Client: The target is a DUF5130 family protein from Actinomycetota, possibly just one domain of it. Its sequence is: MLAGDSLTTDDVERIEVTVARERARCGVDFSVYVGALEQGRDTALALHAELGEAADDAVLVAVDPGARSTEIVTGAKARRWVDDRACALAALAMISSLSGGDLVGGICHGLTTLGDQARHPQALHTDQP

The starting design is a 63-residue minibinder: MSEEELRRLMAAIAEILMKGELDEEEAIRRLIKEFGEDPEDEGVIAYFRSNYREAREVYEKYQ

Folding the sequences together gives this model.
Amino acid sequence: MLAGDSLTTDDVERIEVTVARERARCGVDFSVYVGALEQGRDTALALHAELGEAADDAVLVAVDPGARSTEIVTGAKARRWVDDRACALAALAMISSLSGGDLVGGICHGLTTLGDQARHPQALHTDQP
Amino acid sequence: MSEEELRRLMAAIAEILMKGELDEEEAIRRLIKEFGEDPEDEGVIAYFRSNYREAREVYEKYQ
């Protein structure tokens, strides 16, 4: 889910490629929101809940470019793989890029860190249907 | 430590790393003080050192 300021087609593609890559690496469904988080974390929680039945398996990465802030919300089932520490480290990975005005880079660094920090089966190859 | 406190800790470490003015020992002492913990407690020191080192590794990956 991408919303907010205009992202170029290349920007969206870069984010989507990164989402797909990290999902393939760790088996977690990542969703990205770009736009206002008027009530901060409460807004991010509401956006995550809007994923409906998919919410429990999903991690939402929400970025407010105006506030230069991020919120990461982890669904109840997704918490088996992505804990609070992984989310905090991912947010940390994003801070330098977001502070420098590199929105897409920040998002992709956060997603990559989530994939790196996620717990997943050792040496498991999961690309089959 | 609560989810909110963990986020606050990582944000504080990021600020220290962005400024680049403190060495590891100075950073750990700053963090212990900021979080109101006992700077003489070896367990506290180890906890903050471990978190600082892990955060620094993640942060430096994207420099």

How does it sit?

Consultant: Its first and third helices lie against a helical face of the target. From helix 1, Leu6, Met10, Ile13, Ala14 and Met18 cover a mostly hydrophobic strip that includes the target's Ala88, Leu89, Leu92 and Ile95. From helix 3, Val58 and Tyr59 also meet Leu92, while Tyr62 reaches the target's His109 and Thr113. Binder Glu3, Glu54 and Lys61 form salt bridges with target Arg41, Arg85 and Asp116, respectively. All structures and outcomes here are computed, not measured, and could be mistaken.

Client: Suppose I claim that the A11I candidate binds better than the starting design. Do you agree?

Consultant: I disagree; it is predicted to bind worse. Binder Ala11 only grazes the target's Ile95, and with isoleucine there the complex has no reliable placement. A larger, branched side chain may not fit this edge. The starting sequence remains the working design.

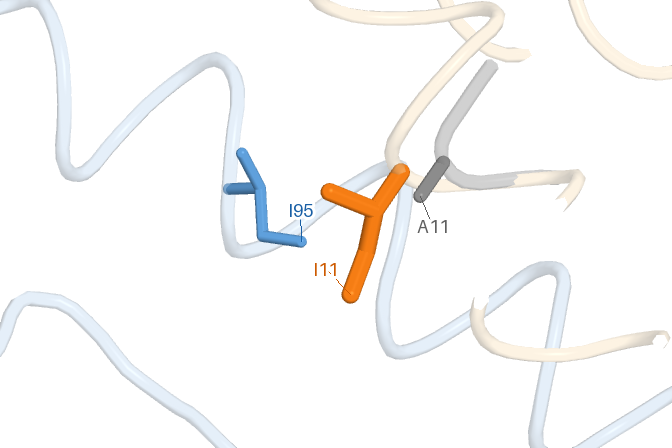
A11I near target Ile95, with the old side chain in gray, the new one in orange and target residues in blue. Dashes in these pictures mark polar contacts in a single prediction; the text goes by what most predictions agree on, which may be fewer bonds.

Client: Do E54Q and K61R together undermine what the working design does well?

Consultant: Yes, the predictions say they do. Binder Glu54 pairs with the target's Arg85 and rests on its Leu89, while binder Lys61 pairs with target Asp116. The candidate has no dependable binding arrangement. Glutamine gives up the charge that attracts Arg85, a plausible cost, but neither swap can be blamed separately. Both are dropped.

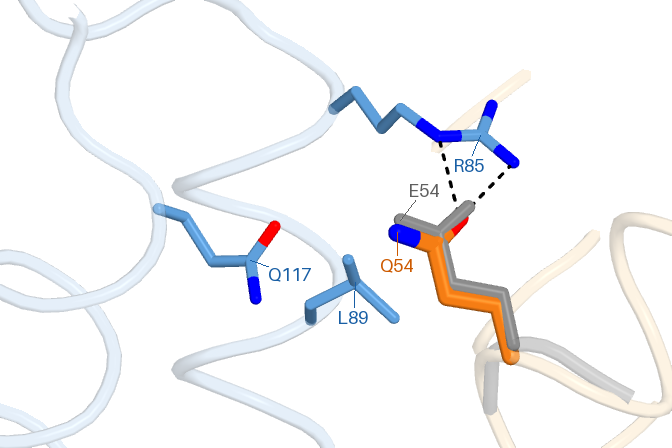
E54Q with target Arg85, Leu89 and Gln117.

Client: Does Y62N compromise recognition of the target?

Consultant: No, predicted recognition improves. Binder Tyr62 lies against the target's Ala93 and His109 and hydrogen-bonds to Thr113. Asparagine keeps all that and adds hydrogen bonding to His109, including through the backbone. Binder Gln63 also gains a hydrogen bond to target Ser96. A compact amide, able to donate and accept hydrogen bonds, seems to suit this polar patch. Y62N joins the working design.

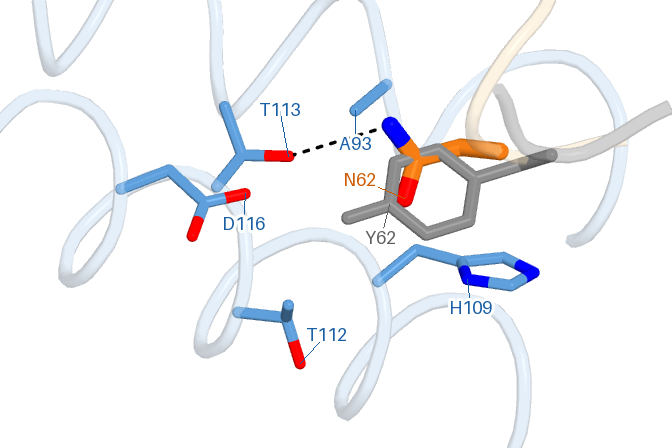
Y62N with target Ala93, His109, Thr112, Thr113 and Asp116.

Client: Does A14S impair binding?

Consultant: Yes, modelled binding is impaired. Binder Ala14 nestles against the target's Leu92 and Ile95, whereas serine keeps only Leu92. The binder also loses the packing of Ile13 and Met18, and Gln63's hydrogen bond. A hydroxyl probably sits poorly on this oily surface and unsettles its neighbours. Ala14 stays.

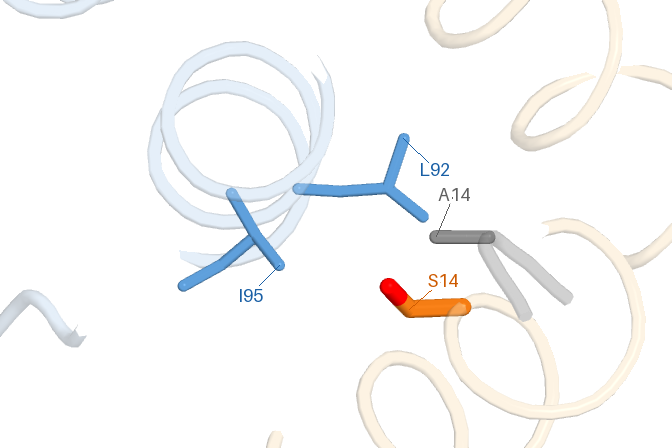
A14S with target Leu92 and Ile95.

Client: Would you agree that V58A makes a better binder than the working design?

Consultant: No, it is expected to bind far worse. Binder Val58 fits among the target's Leu89, Leu92 and Ala93, and with alanine no convincing complex emerges. Removing valine's methyl groups likely leaves a gap in the hydrophobic centre, so valine is kept.

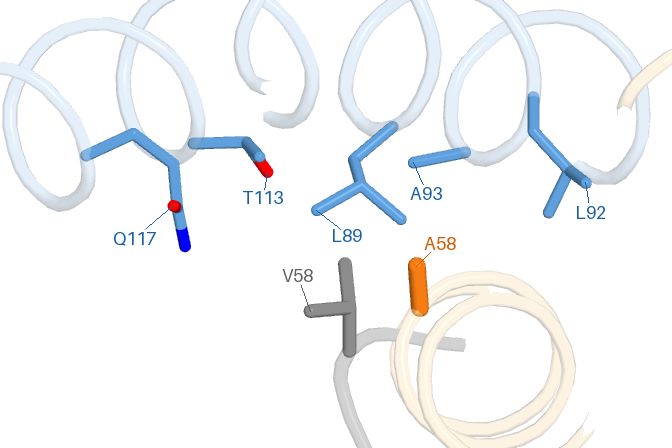
V58A with target Leu89, Leu92, Ala93, Thr113 and Gln117.

Client: Does I13Y undermine the working design's hold on the target?

Consultant: Yes, severely, according to the predictions. Binder Ile13 leans on the target's Leu92, and the tyrosine candidate finds no trustworthy fit. A long ring with a polar tip may crowd the interface or disturb the binder's own packing. Ile13 remains.

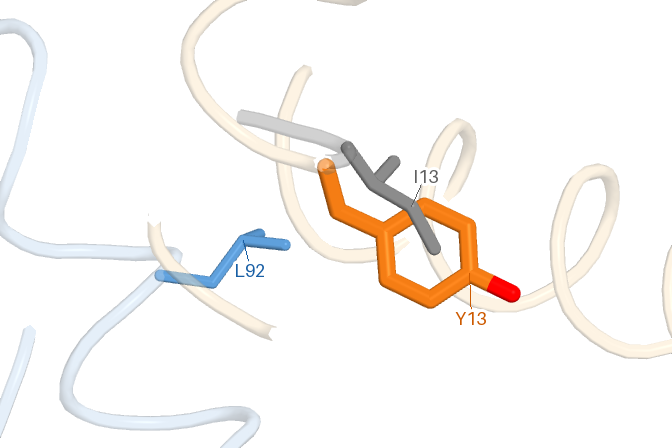
I13Y beside target Leu92, with the candidate overlaid on the earlier design's pose.

Client: Is recognition compromised by L6K?

Consultant: Yes, predicted recognition is badly compromised. Binder Leu6 packs against the target's Asp84, Arg85 and Ala88. With lysine, the binder's position becomes uncertain. Although Asp84 offers an opposite charge, lysine trades a branched hydrophobic surface for a positive charge near Arg85, which may explain the loss. The swap is set aside.

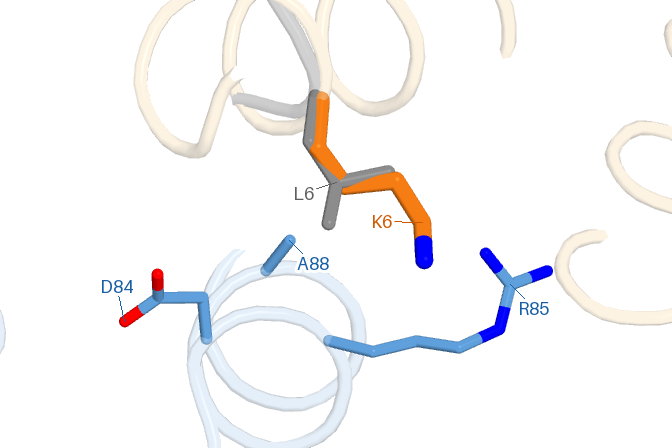
L6K with target Asp84, Arg85 and Ala88, with the candidate overlaid on the earlier design's pose.

Client: Does Y59E impair binding to the target?

Consultant: Yes, binding is computed to weaken. Binder Tyr59 covers the target's Leu92 and Ser96. Glutamate still touches Leu92 and hydrogen-bonds to Ser96, and binder Ala55 now packs on Leu92, but binder Gln63 loses its bond to Ser96. The new contacts apparently don't make up for putting a charge in place of a ring beside leucine. Tyr59 stays.

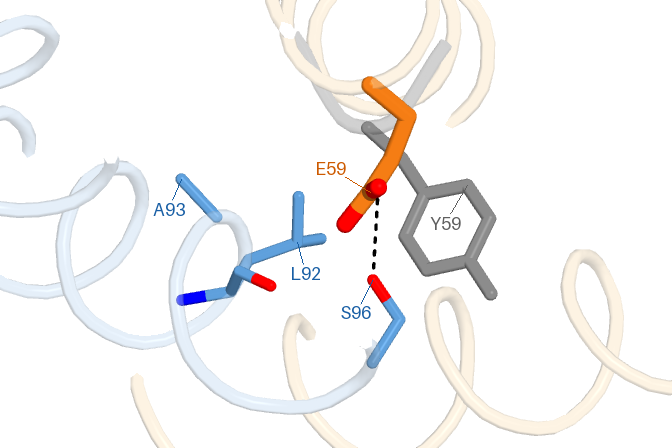
Y59E with target Leu92, Ala93 and Ser96.

Client: My claim is that M18W with E54D beats the working design. Agree or disagree?

Consultant: Disagree; predicted binding is far worse. Binder Met18 rests on the target's Ile95, and binder Glu54 engages its Arg85 and Leu89. After both swaps there is no well-defined docking position. Tryptophan could be too bulky, or aspartate too short, and this candidate can't distinguish the two. Neither is carried forward.

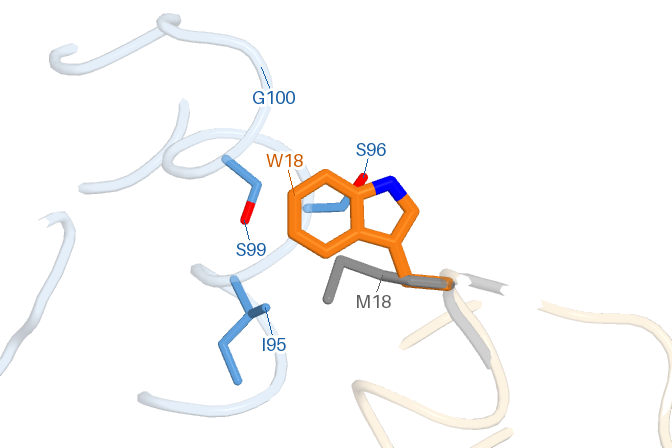
M18W with target Ile95, Ser96, Ser99 and Gly100, with the candidate overlaid on the earlier design's pose.

Client: Does N51D undermine what the working design already achieves?

Consultant: No, it is predicted to build on it. Binder Asn51 hydrogen-bonds to the target's Arg85, and aspartate turns that into a salt bridge. The shape hardly changes, so the gain probably comes from the negative charge, which joins binder Glu54 in attracting the arginine. N51D enters the working design.

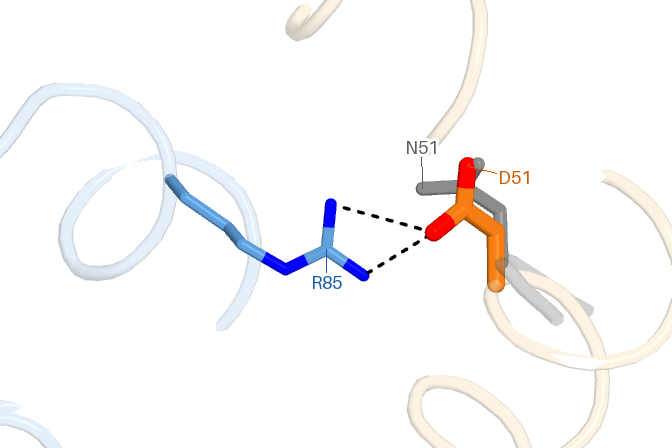
N51D with target Arg85.

Client: Do E3G and A55G together compromise recognition?

Consultant: No, modelled recognition improves. Binder Glu3 bridges to the target's Arg41 and packs on its Asp84, while glycine merely brushes Asp84. Binder position 55 has only glancing contact with target Leu89 and Leu92, before and after. The contacts don't explain the gain, and neither swap can take the credit alone. Both are carried forward.

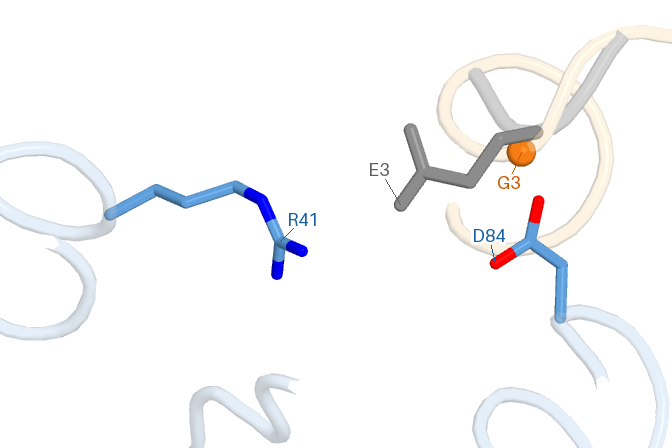
E3G with target Arg41 and Asp84.

Client: Is binding impaired by M10Q?

Consultant: Yes, it is expected to suffer greatly. Binder Met10 spreads across the target's Ala88, Leu89 and Leu92, and the glutamine candidate yields no credible arrangement. Glutamine is similar in length, but burying its amide among nonpolar side chains is probably costly. Met10 stays.

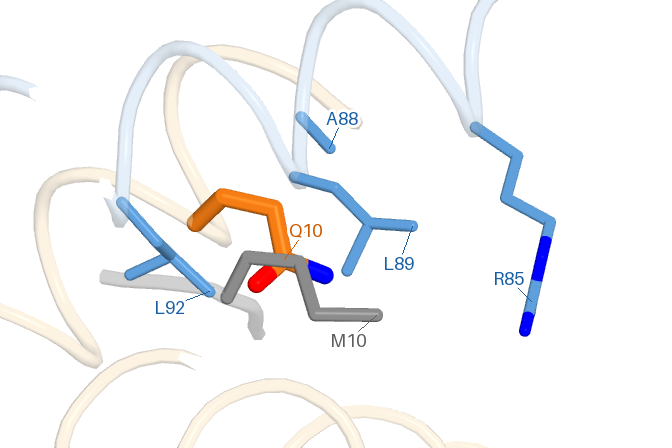
M10Q with target Arg85, Ala88, Leu89 and Leu92.

Client: Say I claim that N62L improves on the working design. Do you agree?

Consultant: I disagree; it is predicted to bind much worse. Binder Asn62 packs on the target's Ala93 and His109 and, in the current design, hydrogen-bonds to His109. Leucine retains only the packing on His109. Since the two side chains are similar in size, this suggests that polar bonding matters here. Asn62 is kept.

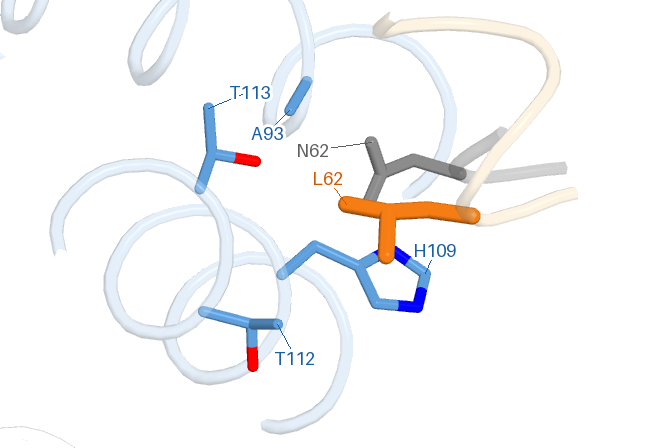
N62L with target Ala93, His109, Thr112 and Thr113.

Client: Does K61A undermine the working design?

Consultant: Yes, computed binding falls. By now binder Lys61 only skims the target's Asp116, and alanine makes no consistent contact with the target. So faint a contact doesn't fully explain the result, though longer-range attraction to the aspartate may contribute. Lys61 remains.

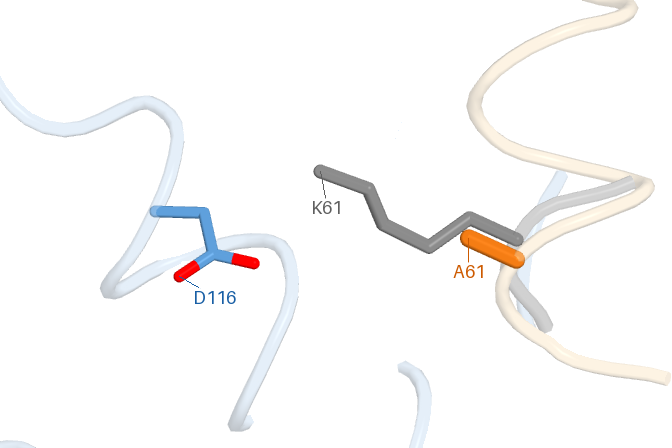
K61A with target Asp116.

Client: Do Y59S and N62H together compromise recognition of the target?

Consultant: Yes, predicted recognition drops sharply. Binder Tyr59 covers the target's Leu92 and Ser96, and binder Asn62 engages its Ala93 and His109. With both replaced, the complex can't be placed with confidence. Serine removes most of the packing surface, and histidine may not match the amide's geometry, but their effects can't be separated. Neither is adopted.

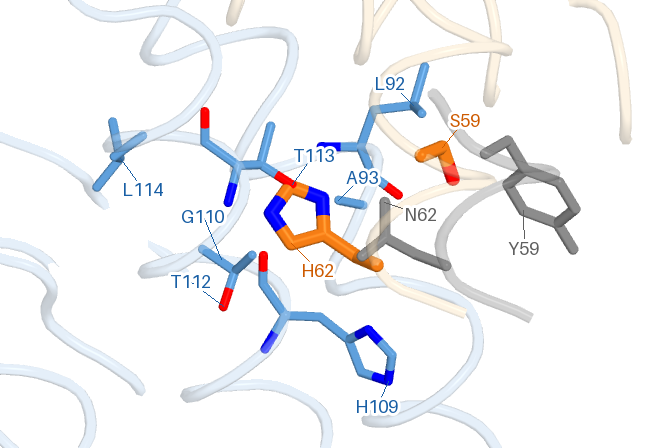
N62H and Y59S with target Leu92, Ala93, His109, Gly110, Thr112, Thr113 and Leu114, with the candidate overlaid on the earlier design's pose.

Client: Do G3E and Y59F together impair binding?

Consultant: Yes, they are predicted to weaken it. Glutamate at binder position 3 regains the salt bridge to the target's Arg41 and the packing on its Asp84. Binder Phe59 contacts target Leu92 and Ser96, just as tyrosine does. Those contacts don't account for the decline, which could come from the restored glutamate, the missing hydroxyl or both. The working design is unchanged.

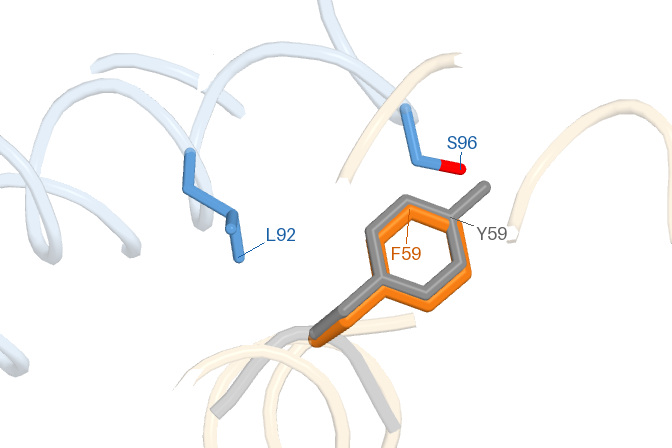
Y59F with target Leu92 and Ser96.

Client: Which design comes out best overall?

Consultant: The one carrying E3G, N51D, A55G and Y62N. It is predicted to bind far better than the start, with a confidently modelled interface. Its sequence is: MSGEELRRLMAAIAEILMKGELDEEEAIRRLIKEFGEDPEDEGVIAYFRSDYREGREVYEKNQ

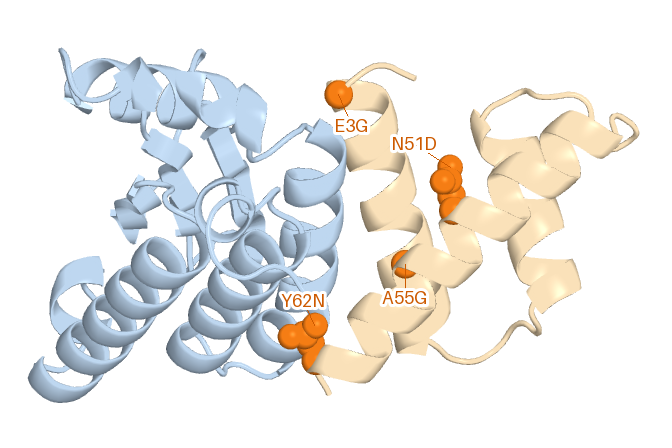
The whole final complex, with the target in pale blue, the binder in pale orange and side chains that differ from the start as orange spheres.

Client: So what does this target want from a binder?

Consultant: The predictions favor close hydrophobic packing along the target helix bearing Ala88, Leu89, Leu92 and Ile95. On the binder, that means leucine at 6, methionine at 10, isoleucine at 13, alanine at 14 and valine at 58. Met18 and Tyr59 extend this surface, though Met18 is never changed alone.

Around that centre, they favor matched polar partners: binder Asp51 and Glu54 facing target Arg85, a compact amide at binder 62 against target His109, and binder Lys61 near target Asp116. Glycines at binder 3 and 55 are favored only as a pair, and the best design does without a salt bridge to target Arg41.

They argue against polar or charged replacements at binder 6, 10, 14 and 59, extra bulk at 11 and 13, a smaller side chain at 58, and a purely hydrophobic one at 62.